# A nanobody against a CUB domain-containing protein

The target is a CUB domain-containing protein from the fish group Ovalentaria, and the sequence shown may be just one domain of it.

Target sequence: LWLSINCNVVLTEAQGDFTSPCYPQKYPNSHTCKWTMQAPTGFIIQLSFLDFELEEAQDCMYDRVVVNTGSTESKFCGLTARGLTLNSTRNVMEVSFISDFSIQKKGFTVSFQHDLKQAVGMLL

The site is a face of β-strands, including the target's Asp17, Thr19, Leu50, Asp51 and Thr109, together with loops carrying its Tyr23, Pro24, Gln25 and Arg82.

Starting nanobody: QVQLQESGGGLVQAGGSLRLSCAASGSISSNYVTTWYRQAPGKQREWVATMQSSGRTYYASSVEGRFTLSRDNAKNTVYLQMNSLKPEDTAVYYCNLLDNGRDYWGQGTQVTVSS

Co-folded model of the target and the binder:
């Protein structure tokens, strides 16, 4: 019986940062983390992947980062999120990191902030 | 176009100090990441230290406690203060700047630590 390393973090500050474990050294295998960013009602969350490198694979089936913006869920591996900025649709954004049992890379570092949500019509 | 200028290298006796500078010119965002690497003759390039745009810093175990990153935002310059230098720190030091998914590299600056 083996143990996976898990973490769950809720972040409520108006701006902050987080990284994959050990960034910028290679991240550990068999690791799962989830960061839930929560803002006050009326705000959204803007998140930027300032650096990003995971094992590249078809459909990101091995190591991956999953970002839930409220309306979409996007999966990233390889270098695909490097330099990318994402906005949540409401006041919550979730980022999950999953590594499998082999092949480790630098990982990622993120900055995030709360932005005041613009008036949103039903078409937005 | 972004250009990087490293400076501050030189010859110093063991136990001494040097401060390296990595100055960026051109159009860069407020969210760049700066990393120092070094490469000694006949060896692979090794990671030394990284500063995230938030100001959070990370250090290789071989330099932690001796090297310190700092930043002057008005000048878009990151400094590497190197104290308690050892002959093993002798290398060419390279600055990398990562901005909007693009890497920029300096030419390198030589640091030589004599015993």
């Amino acid at each position: 019986l083996w143990l996976s390393i898990n973490c769950n973090v809720v972040l409520t500050e108006a701006q902050g940062d987080f990284t994959s474990p050990c960034y910028p050294q290679k991240y550990p295998n068999s690791h799962t983390c989830k960061w839930t960013m929560q803002a006050p009602t009326g705000f959204i969350i803007q998140l930027s992947f300032l650096d990003f490198e995971l094992e590249e694979a078809q459909d990101c089936m091995y190591d991956r980062v999953v970002v839930n913006t409220g309306s979409t869920e996007s999966k990233f591996c390889g270098l695909t999120a490097r330099g990318l900025t994402l906005n949540s649709t409401r006041n919550v954004m979730e980022v999950s990191f999953i590594s499998d049992f082999s092949i480790q890379k630098k990982g990622f570092t993120v900055s995030f902030q709360h932005d005041l949500k613009q008036a949103v019509g039903m078409l937005l | 176009q972004v250009q990087l200028q490293e400076s501050g290298g030189g010859l110093v006796q063991a136990g001494g100090s040097l401060r390296l500078s990595c100055a960026a010119s051109g159009s860069i965002s407020s969210n760049y990441v700066t990393t120092w690497y070094r490469q000694a003759p006949g060896k692979q390039r090794e990671w030394v230290a990284t500063m995230q745009s938030s100001g959070r810093t990370y250090y290789a175990s071989s330099v932690e406690g001796r090297f310190t990153l700092s930043r002057d935002n008005a000048k878009n310059t990151v400094y590497l203060q190197m104290n308690s230098l050892k002959p093993e720190d002798t290398a060419v030091y390279y600055c990398n700047l990562l901005d909007n998914g693009r890497d920029y590299w300096g030419q390198g600056t030589q640091v030589t630590v004599s015993s």

All structures and binding effects described here are computed, not measured. Numbering runs sequentially along each chain and follows no antibody scheme. Each step mutates the incumbent, the best nanobody so far, and residues belong to the nanobody unless identified as the target's.

## The CDRs and the target's strands

Step 1 makes N31I and G101R. In CDR1, Asn31 rests against target Leu50, while Gly101 in CDR3 grazes target Arg82 and Gly83. What does the pair do to predicted affinity?

It reduces it sharply, and the starting design stays. The variant cannot be placed reliably on the target, so no contacts explain the loss.

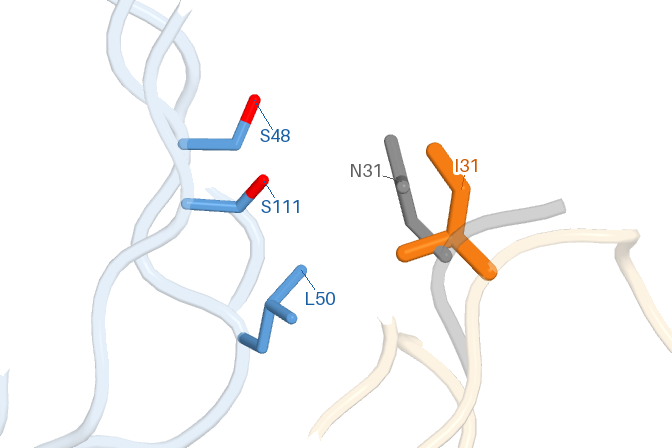
N31I beside target Ser48, Leu50 and Ser111, with the old side chain gray, the new one orange and target residues blue. These views use one predicted model apiece and draw its polar contacts as dashes; the text follows the consensus of the predictions, so the two can differ.

Step 2 makes Q52Y and L98R. In CDR2, Gln52 touches target Leu50 and hydrogen-bonds to target Thr109 and the Val110 backbone. In CDR3, Leu98 lies against target Asp51 and Arg82. Does the modelled complex tighten or loosen?

It loosens greatly, leaving no dependable pose. Tyrosine may be too bulky, or arginine may repel target Arg82, but the effects cannot be separated.

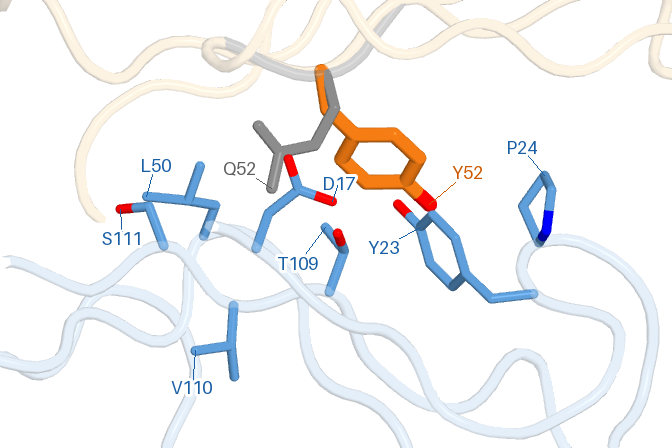
Q52Y laid onto the earlier design's pose, near target Leu50, Thr109 and Val110.

## Around the target's Pro24 and Arg82

Step 3 makes T50F in CDR2, where Thr50 only brushes target Tyr23 and Pro24. Is this variant predicted to bind more tightly or more loosely than the incumbent?

More tightly, and it takes over. Phe50 settles against target Tyr23, Pro24 and Thr109. Covering this largely nonpolar patch probably outweighs the packing lost between Asn31 and target Leu50 and between Gln52 and target Thr109.

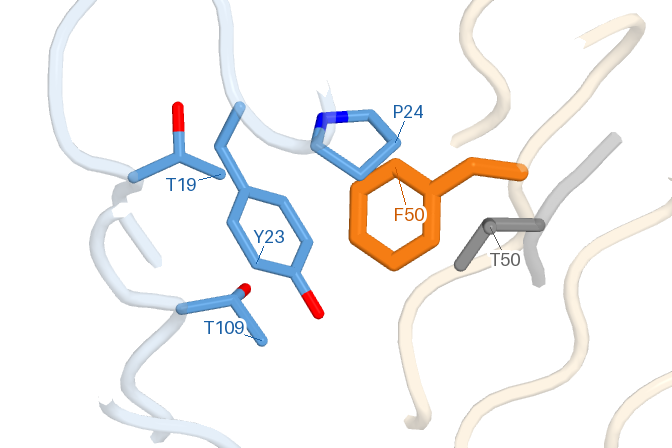
T50F with target Thr19, Tyr23, Pro24 and Thr109.

Step 4 makes T35V and D103E. Thr35 in CDR1 just reaches target Pro24, and Asp103 in CDR3 forms a salt bridge with target Arg82. Is the variant expected to bind worse?

No, better, and both mutations are carried forward. Val35 presses on target Pro24, and the longer Glu103 pairs with target Lys106 as well as Arg82. Val33 also meets target Thr109, and the Gly101 backbone hydrogen-bonds to target Arg82. Added nonpolar contact, better charge pairing or both could account for the gain.

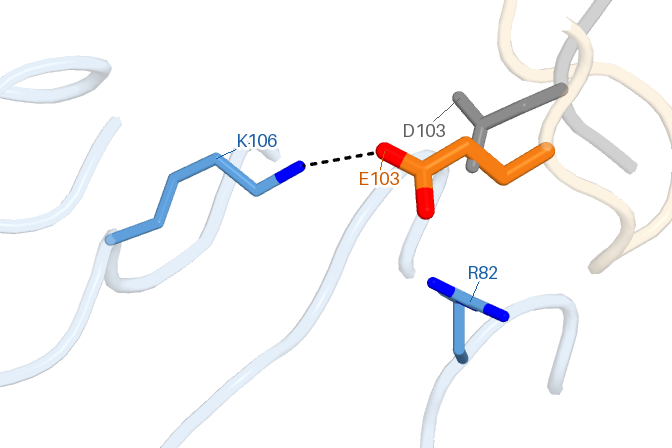
D103E with target Arg82 and Lys106.

Step 5 makes V33T and L98V. Val33 in CDR1 sits against target Leu50 and Thr109, and Leu98 against target Asp51. Do these mutations reduce predicted binding?

Yes, severely, and no trustworthy pose emerges. A hydroxyl at 33 may suit its nonpolar neighbour poorly, or valine at 98 may be too short.

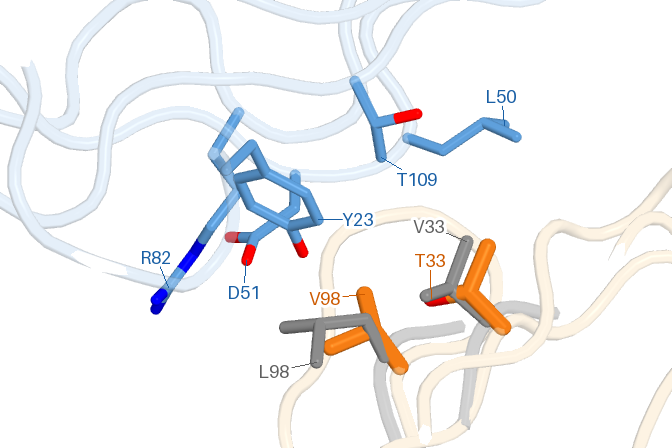
V33T and L98V laid onto the earlier design's pose, near target Leu50, Asp51, Arg82 and Thr109.

## The surface under CDR2

Step 6 makes S54R and Y58W, both in CDR2. Ser54 hydrogen-bonds to target Asp17, which Tyr58 at this point only skims. Is the nanobody predicted to bind better?

Yes, and this becomes the incumbent. Arg54 lies along target Gln15 and hydrogen-bonds to the target's Gln113 and its backbone at Gly16 and Phe112. Trp58 still only skims target Asp17. Arginine's reach and hydrogen-bond donors look useful, although this step isolates neither mutation.

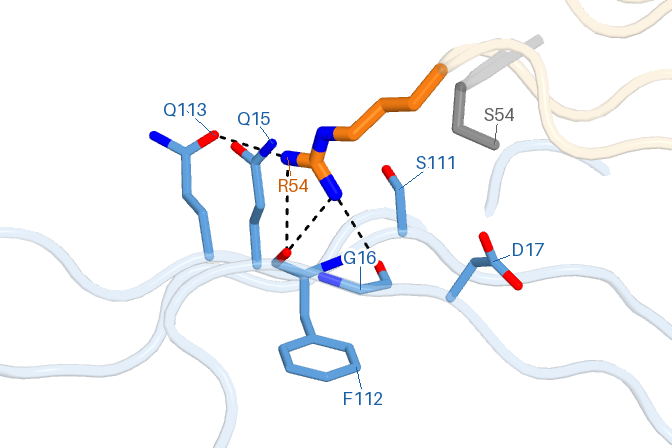
S54R with target Gln15, Gly16, Asp17, Phe112 and Gln113.

Step 7 makes V35T and F50T, restoring both starting threonines. Val35 contacts target Pro24, and Phe50 covers target Thr19, Tyr23, Pro24 and Thr109. What happens to computed affinity?

It rises, and both reversions are kept. Thr35 has no lasting contact and Thr50 very little, but Trp58 now covers target Thr19, Tyr23 and Pro24. Asn31 and Gln52 meet target Leu50, and Asn31 hydrogen-bonds to target Ser48, while Gln52 gives up its bonds to target Thr109 and Val110. Plausibly Phe50 and Trp58 compete for one patch, so a ring that helped earlier has become an obstacle.

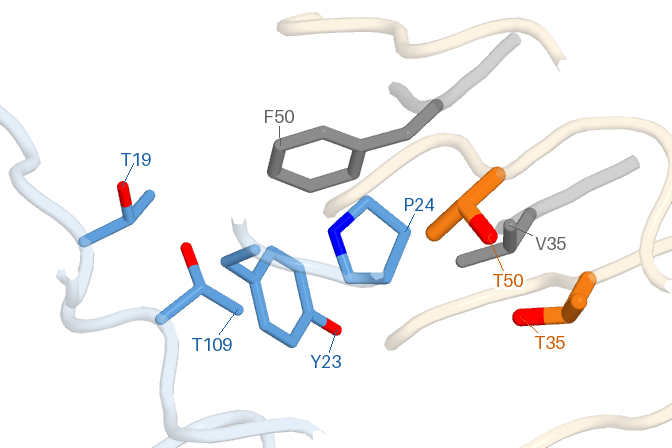
F50T and V35T with target Thr19, Tyr23, Pro24 and Thr109.

## Around the target's Leu50, Asp51 and Arg82

Step 8 makes L98H and G101D. Leu98 leans on target Asp51 and Arg82, and the Gly101 backbone hydrogen-bonds to that arginine. In the model, does the complex tighten or loosen?

It loosens considerably. His98 hydrogen-bonds to target Asp51 and still touches target Arg82, but Asp101 loses the backbone bond. Leucine's nonpolar bulk or glycine's flexibility may matter more than added polar groups.

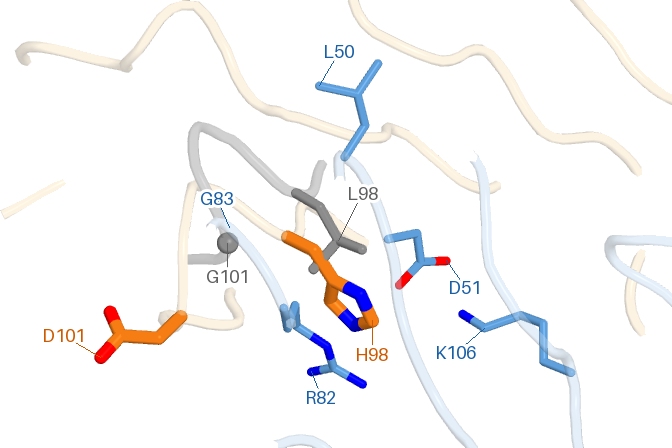
L98H and G101D with target Asp51, Arg82 and Gly83.

Step 9 makes Y32H in CDR1, where Tyr32 has only glancing contact with target Leu50. Is predicted binding tighter or looser than the incumbent's?

Neither; it is about the same, and the incumbent stays. His32 is just as peripheral, which probably explains the tolerance, although Arg54 loses its hydrogen bonds to target Gln15 and Phe112.

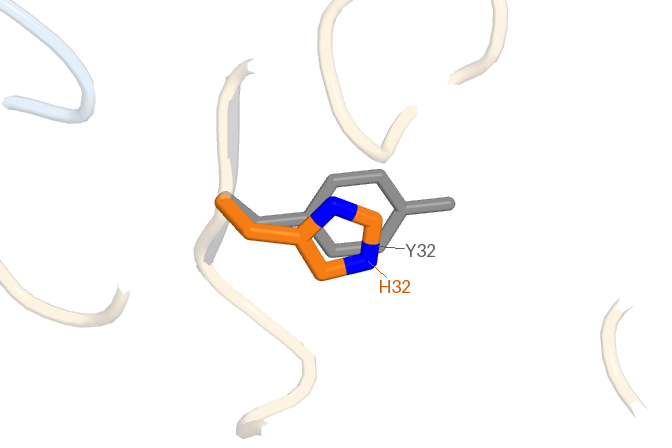
Y32H, with no target residue close enough to be drawn.

Step 10 makes N100Q and E103K in CDR3. Asn100 grazes target Gly83, and Glu103 by now only brushes target Arg82. Is this variant expected to bind worse?

Yes, much worse. Gln100 finds no stable partner, and Lys103 brings a positive charge close to target Arg82 and Lys106. Repulsion is a likely contributor, though N100Q may share the blame.

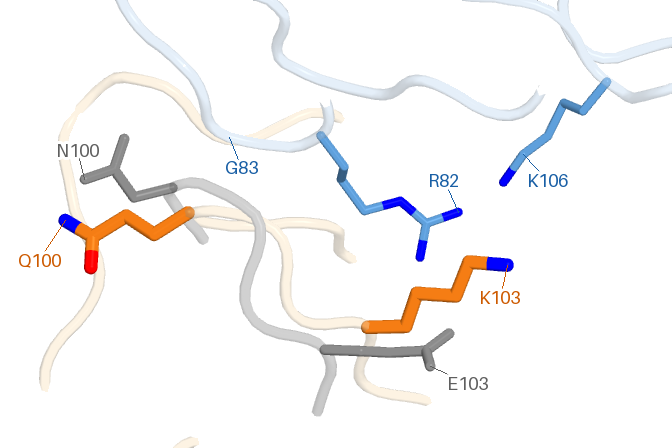
E103K and N100Q with target Arg82, Gly83 and Lys106.

Step 11 makes N31W and R54H. Asn31 hydrogen-bonds to target Ser48 and touches target Leu50. Arg54 bonds to the target's Gln15 and Ser111 and its backbone at Gly16 and Phe112. Does the pair reduce modelled binding?

Yes, greatly. Trp31 lies against target Ser48 and Leu50 without the hydrogen bond, and His54 scarcely reaches target Ser111. Lost polar contacts at either position could explain the drop.

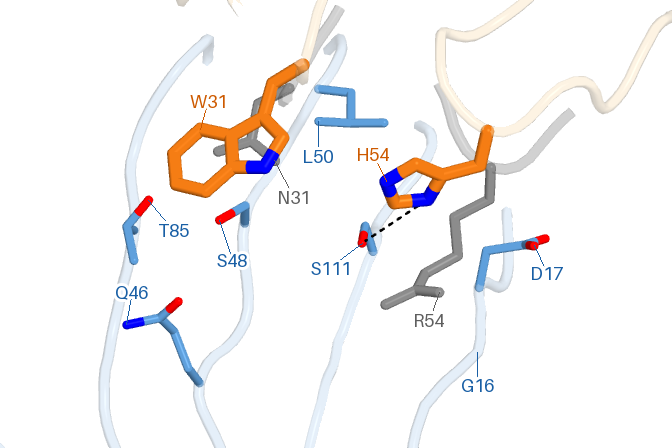
R54H and N31W with target Gly16, Ser48, Leu50 and Ser111.

Step 12 makes N100P, replacing an asparagine that hardly meets target Gly83. Does the nanobody bind better in the prediction?

No, worse. Pro100 gains contact with target Leu50, and Gln52 picks up hydrogen bonds, but Asn31 loses its bond to target Ser48 and Arg54 its bond to target Ser111. Proline's rigid backbone may shift how the nanobody sits.

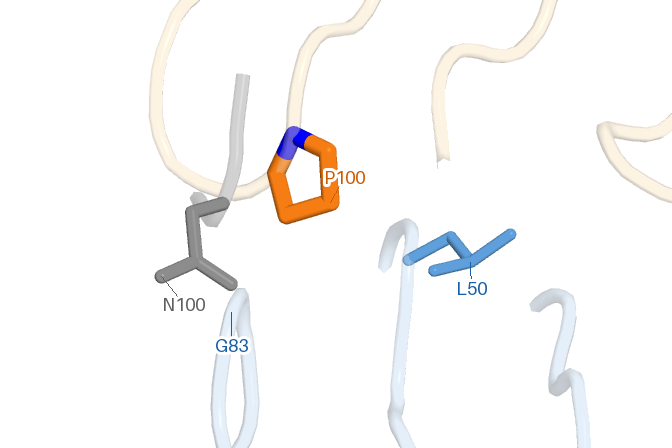
N100P with target Leu50 and Gly83.

Step 13 makes L98A, shortening the side chain that rests on target Asp51 and Arg82. What does this do to predicted affinity?

It lowers it steeply. Ala98 makes only faint contact with target Leu50 and Asp51, and both Asn31 and Arg54 lose contacts. This single mutation isolates position 98, where leucine probably fills space against the target's charged side chains and steadies the wider interface.

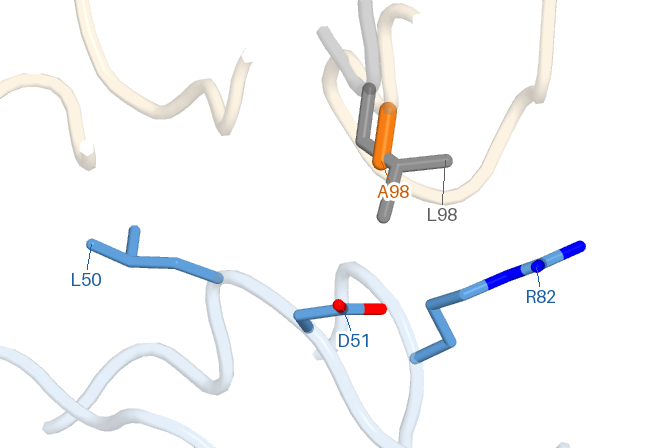
L98A with target Leu50, Asp51 and Arg82.

## The target's Tyr23 loop and neighbouring strands

Step 14 makes V33I and W58F. Val33 touches target Leu50. Trp58 covers target Thr19, Tyr23 and Pro24 and hydrogen-bonds to that tyrosine's backbone. Does the computed complex tighten or loosen?

It loosens a great deal. Ile33 adds contact with target Asp51, but Phe58 keeps only target Pro24. Phenylalanine is smaller and lacks tryptophan's ring NH, a plausible cause, though crowding at 33 may contribute.

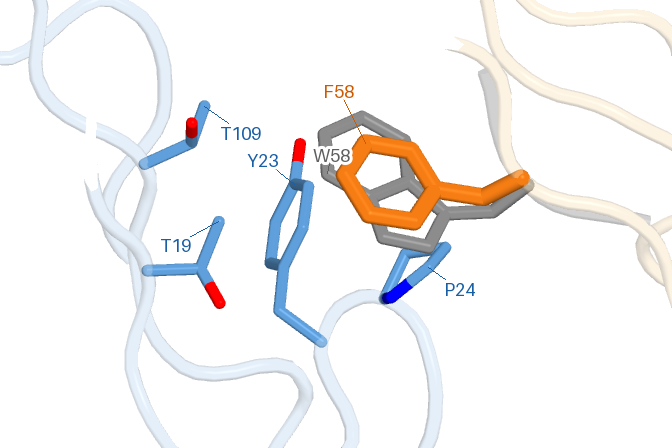
W58F with target Thr19, Tyr23, Pro24 and Thr109.

Step 15 makes T50W and G101W. Thr50 lightly touches target Tyr23 and Pro24, and the Gly101 backbone bonds to target Arg82. Is the variant predicted to hold the target more tightly or more loosely?

Far more loosely. Trp50 spreads over target Thr19, Tyr23, Pro24 and Thr109, while Trp101 loses the backbone bond. A large ring at 50 may intrude on Trp58's patch, or CDR3 may need its glycine.

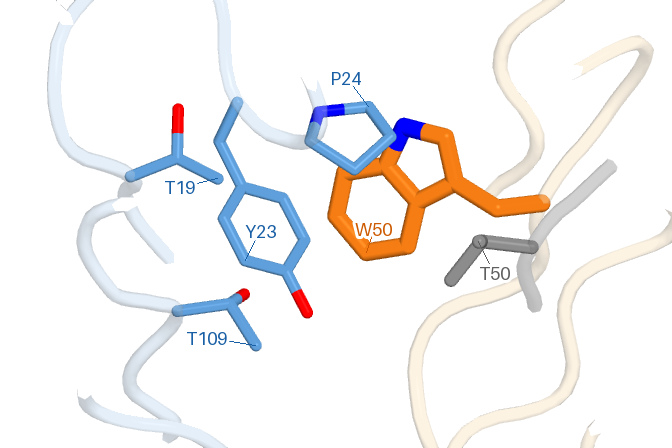
T50W with target Thr19, Tyr23, Pro24 and Thr109.

Step 16 makes Q52L, where Gln52 rests against target Leu50. Is modelled binding going to be worse?

Yes, it is worse. Leu52 contacts target Asp17 and Thr109 instead, and Arg54 no longer lies against target Ser111. A purely nonpolar side chain probably suits these polar neighbours less well than an amide does.

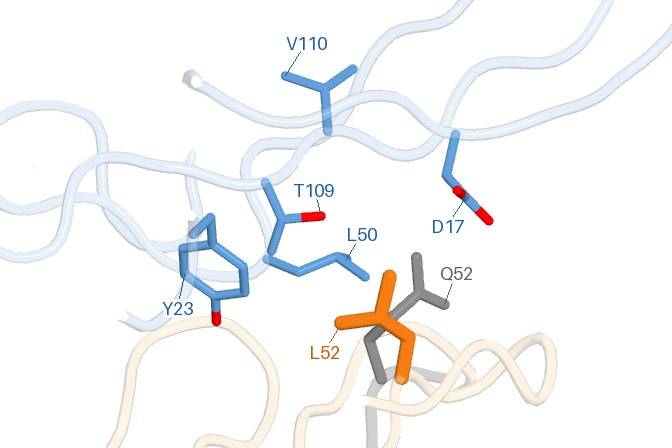
Q52L with target Asp17, Leu50 and Thr109.

Step 17 makes R54Y. Arg54 hydrogen-bonds across target Gln15, Gly16, Ser111 and Phe112. Does the mutation reduce predicted binding?

Yes, it does. Tyr54 leans on target Leu50 and Ser111 but makes none of those bonds, suggesting that ring contact cannot replace arginine's polar network.

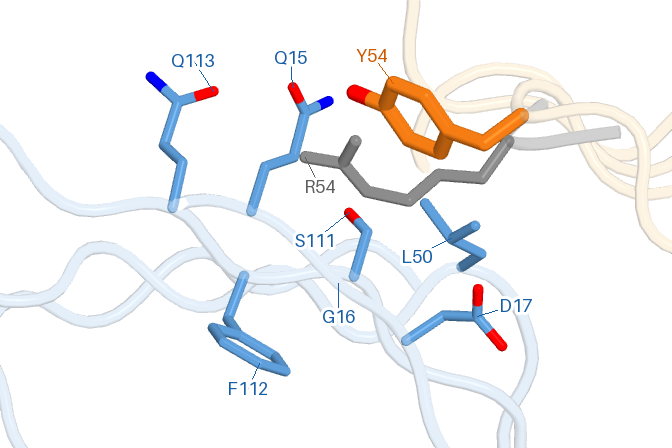
R54Y with target Gln15, Gly16, Leu50, Ser111 and Phe112.

Step 18 makes T50P and W58F. Thr50 sits at the fringe of target Tyr23 and Pro24, which Trp58 covers along with target Thr19. Is the nanobody expected to bind better?

No, far worse, and its placement is too uncertain to show contacts. Proline may distort the strand leading into CDR2, and W58F again removes the ring NH, but neither is tested alone.

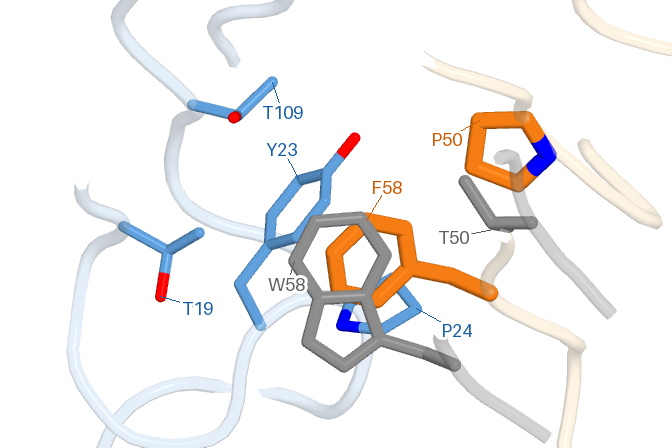
W58F and T50P with target Thr19, Tyr23, Pro24 and Thr109.

Step 19 makes V33L and Q52M, changing residues that both touch target Leu50. What happens to computed affinity?

It falls sharply. Both replacements keep that contact, and Met52 adds target Asp17. However, Arg54 loses its packing against target Gly16 and Ser111, and Trp58 its bond to the target's Tyr23 backbone. The new side chains may nudge CDR2 out of position.

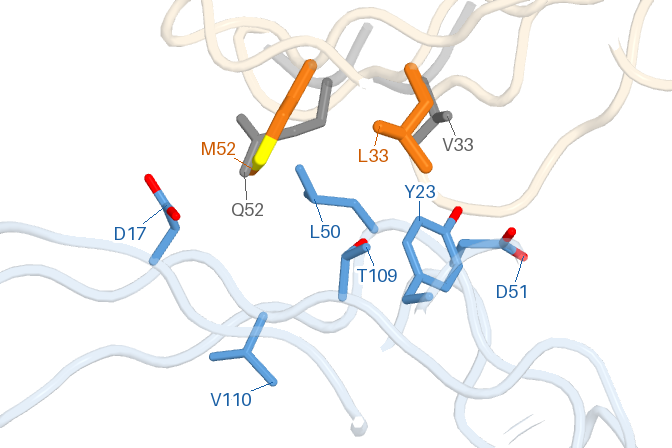
Q52M and V33L with target Asp17, Tyr23 and Leu50.

## The interface as a whole

The best design is the incumbent from step 7. It differs from the start by S54R, Y58W and D103E, is predicted to bind far better, and has a confidently modelled interface.

Final nanobody: QVQLQESGGGLVQAGGSLRLSCAASGSISSNYVTTWYRQAPGKQREWVATMQSRGRTWYASSVEGRFTLSRDNAKNTVYLQMNSLKPEDTAVYYCNLLDNGREYWGQGTQVTVSS

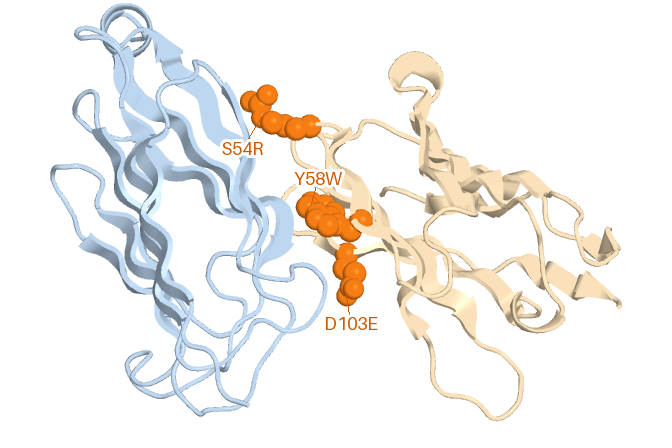
The whole final complex, with the target pale blue, the nanobody pale orange and side chains that differ from the start as orange spheres.

In CDR2, the predictions favor a long hydrogen-bond donor, Arg54, reaching target Gln15, Ser111 and the nearby backbone. They also favor Trp58 over the target's Tyr23 and Pro24 with a small threonine at 50, although position 58 is never changed alone. Framework Trp47 rests on target Pro24 and Gln25, and Arg56 pairs with target Asp17, but neither is tested.

Around target Leu50, they favor the modestly sized Asn31, Val33 and Gln52. In CDR3 they favor leucine's nonpolar bulk at 98 and, on evidence from paired mutations, glycine at 101 and an acidic residue at 103.

They disfavor shrinking Leu98, replacing Arg54 with a ring, leucine at 52, proline at 100 and, less certainly, positive charge near target Arg82 and Lys106 or large rings at both 50 and 58. On this target, a new contact often fails to improve predicted binding when it disturbs existing hydrogen bonds.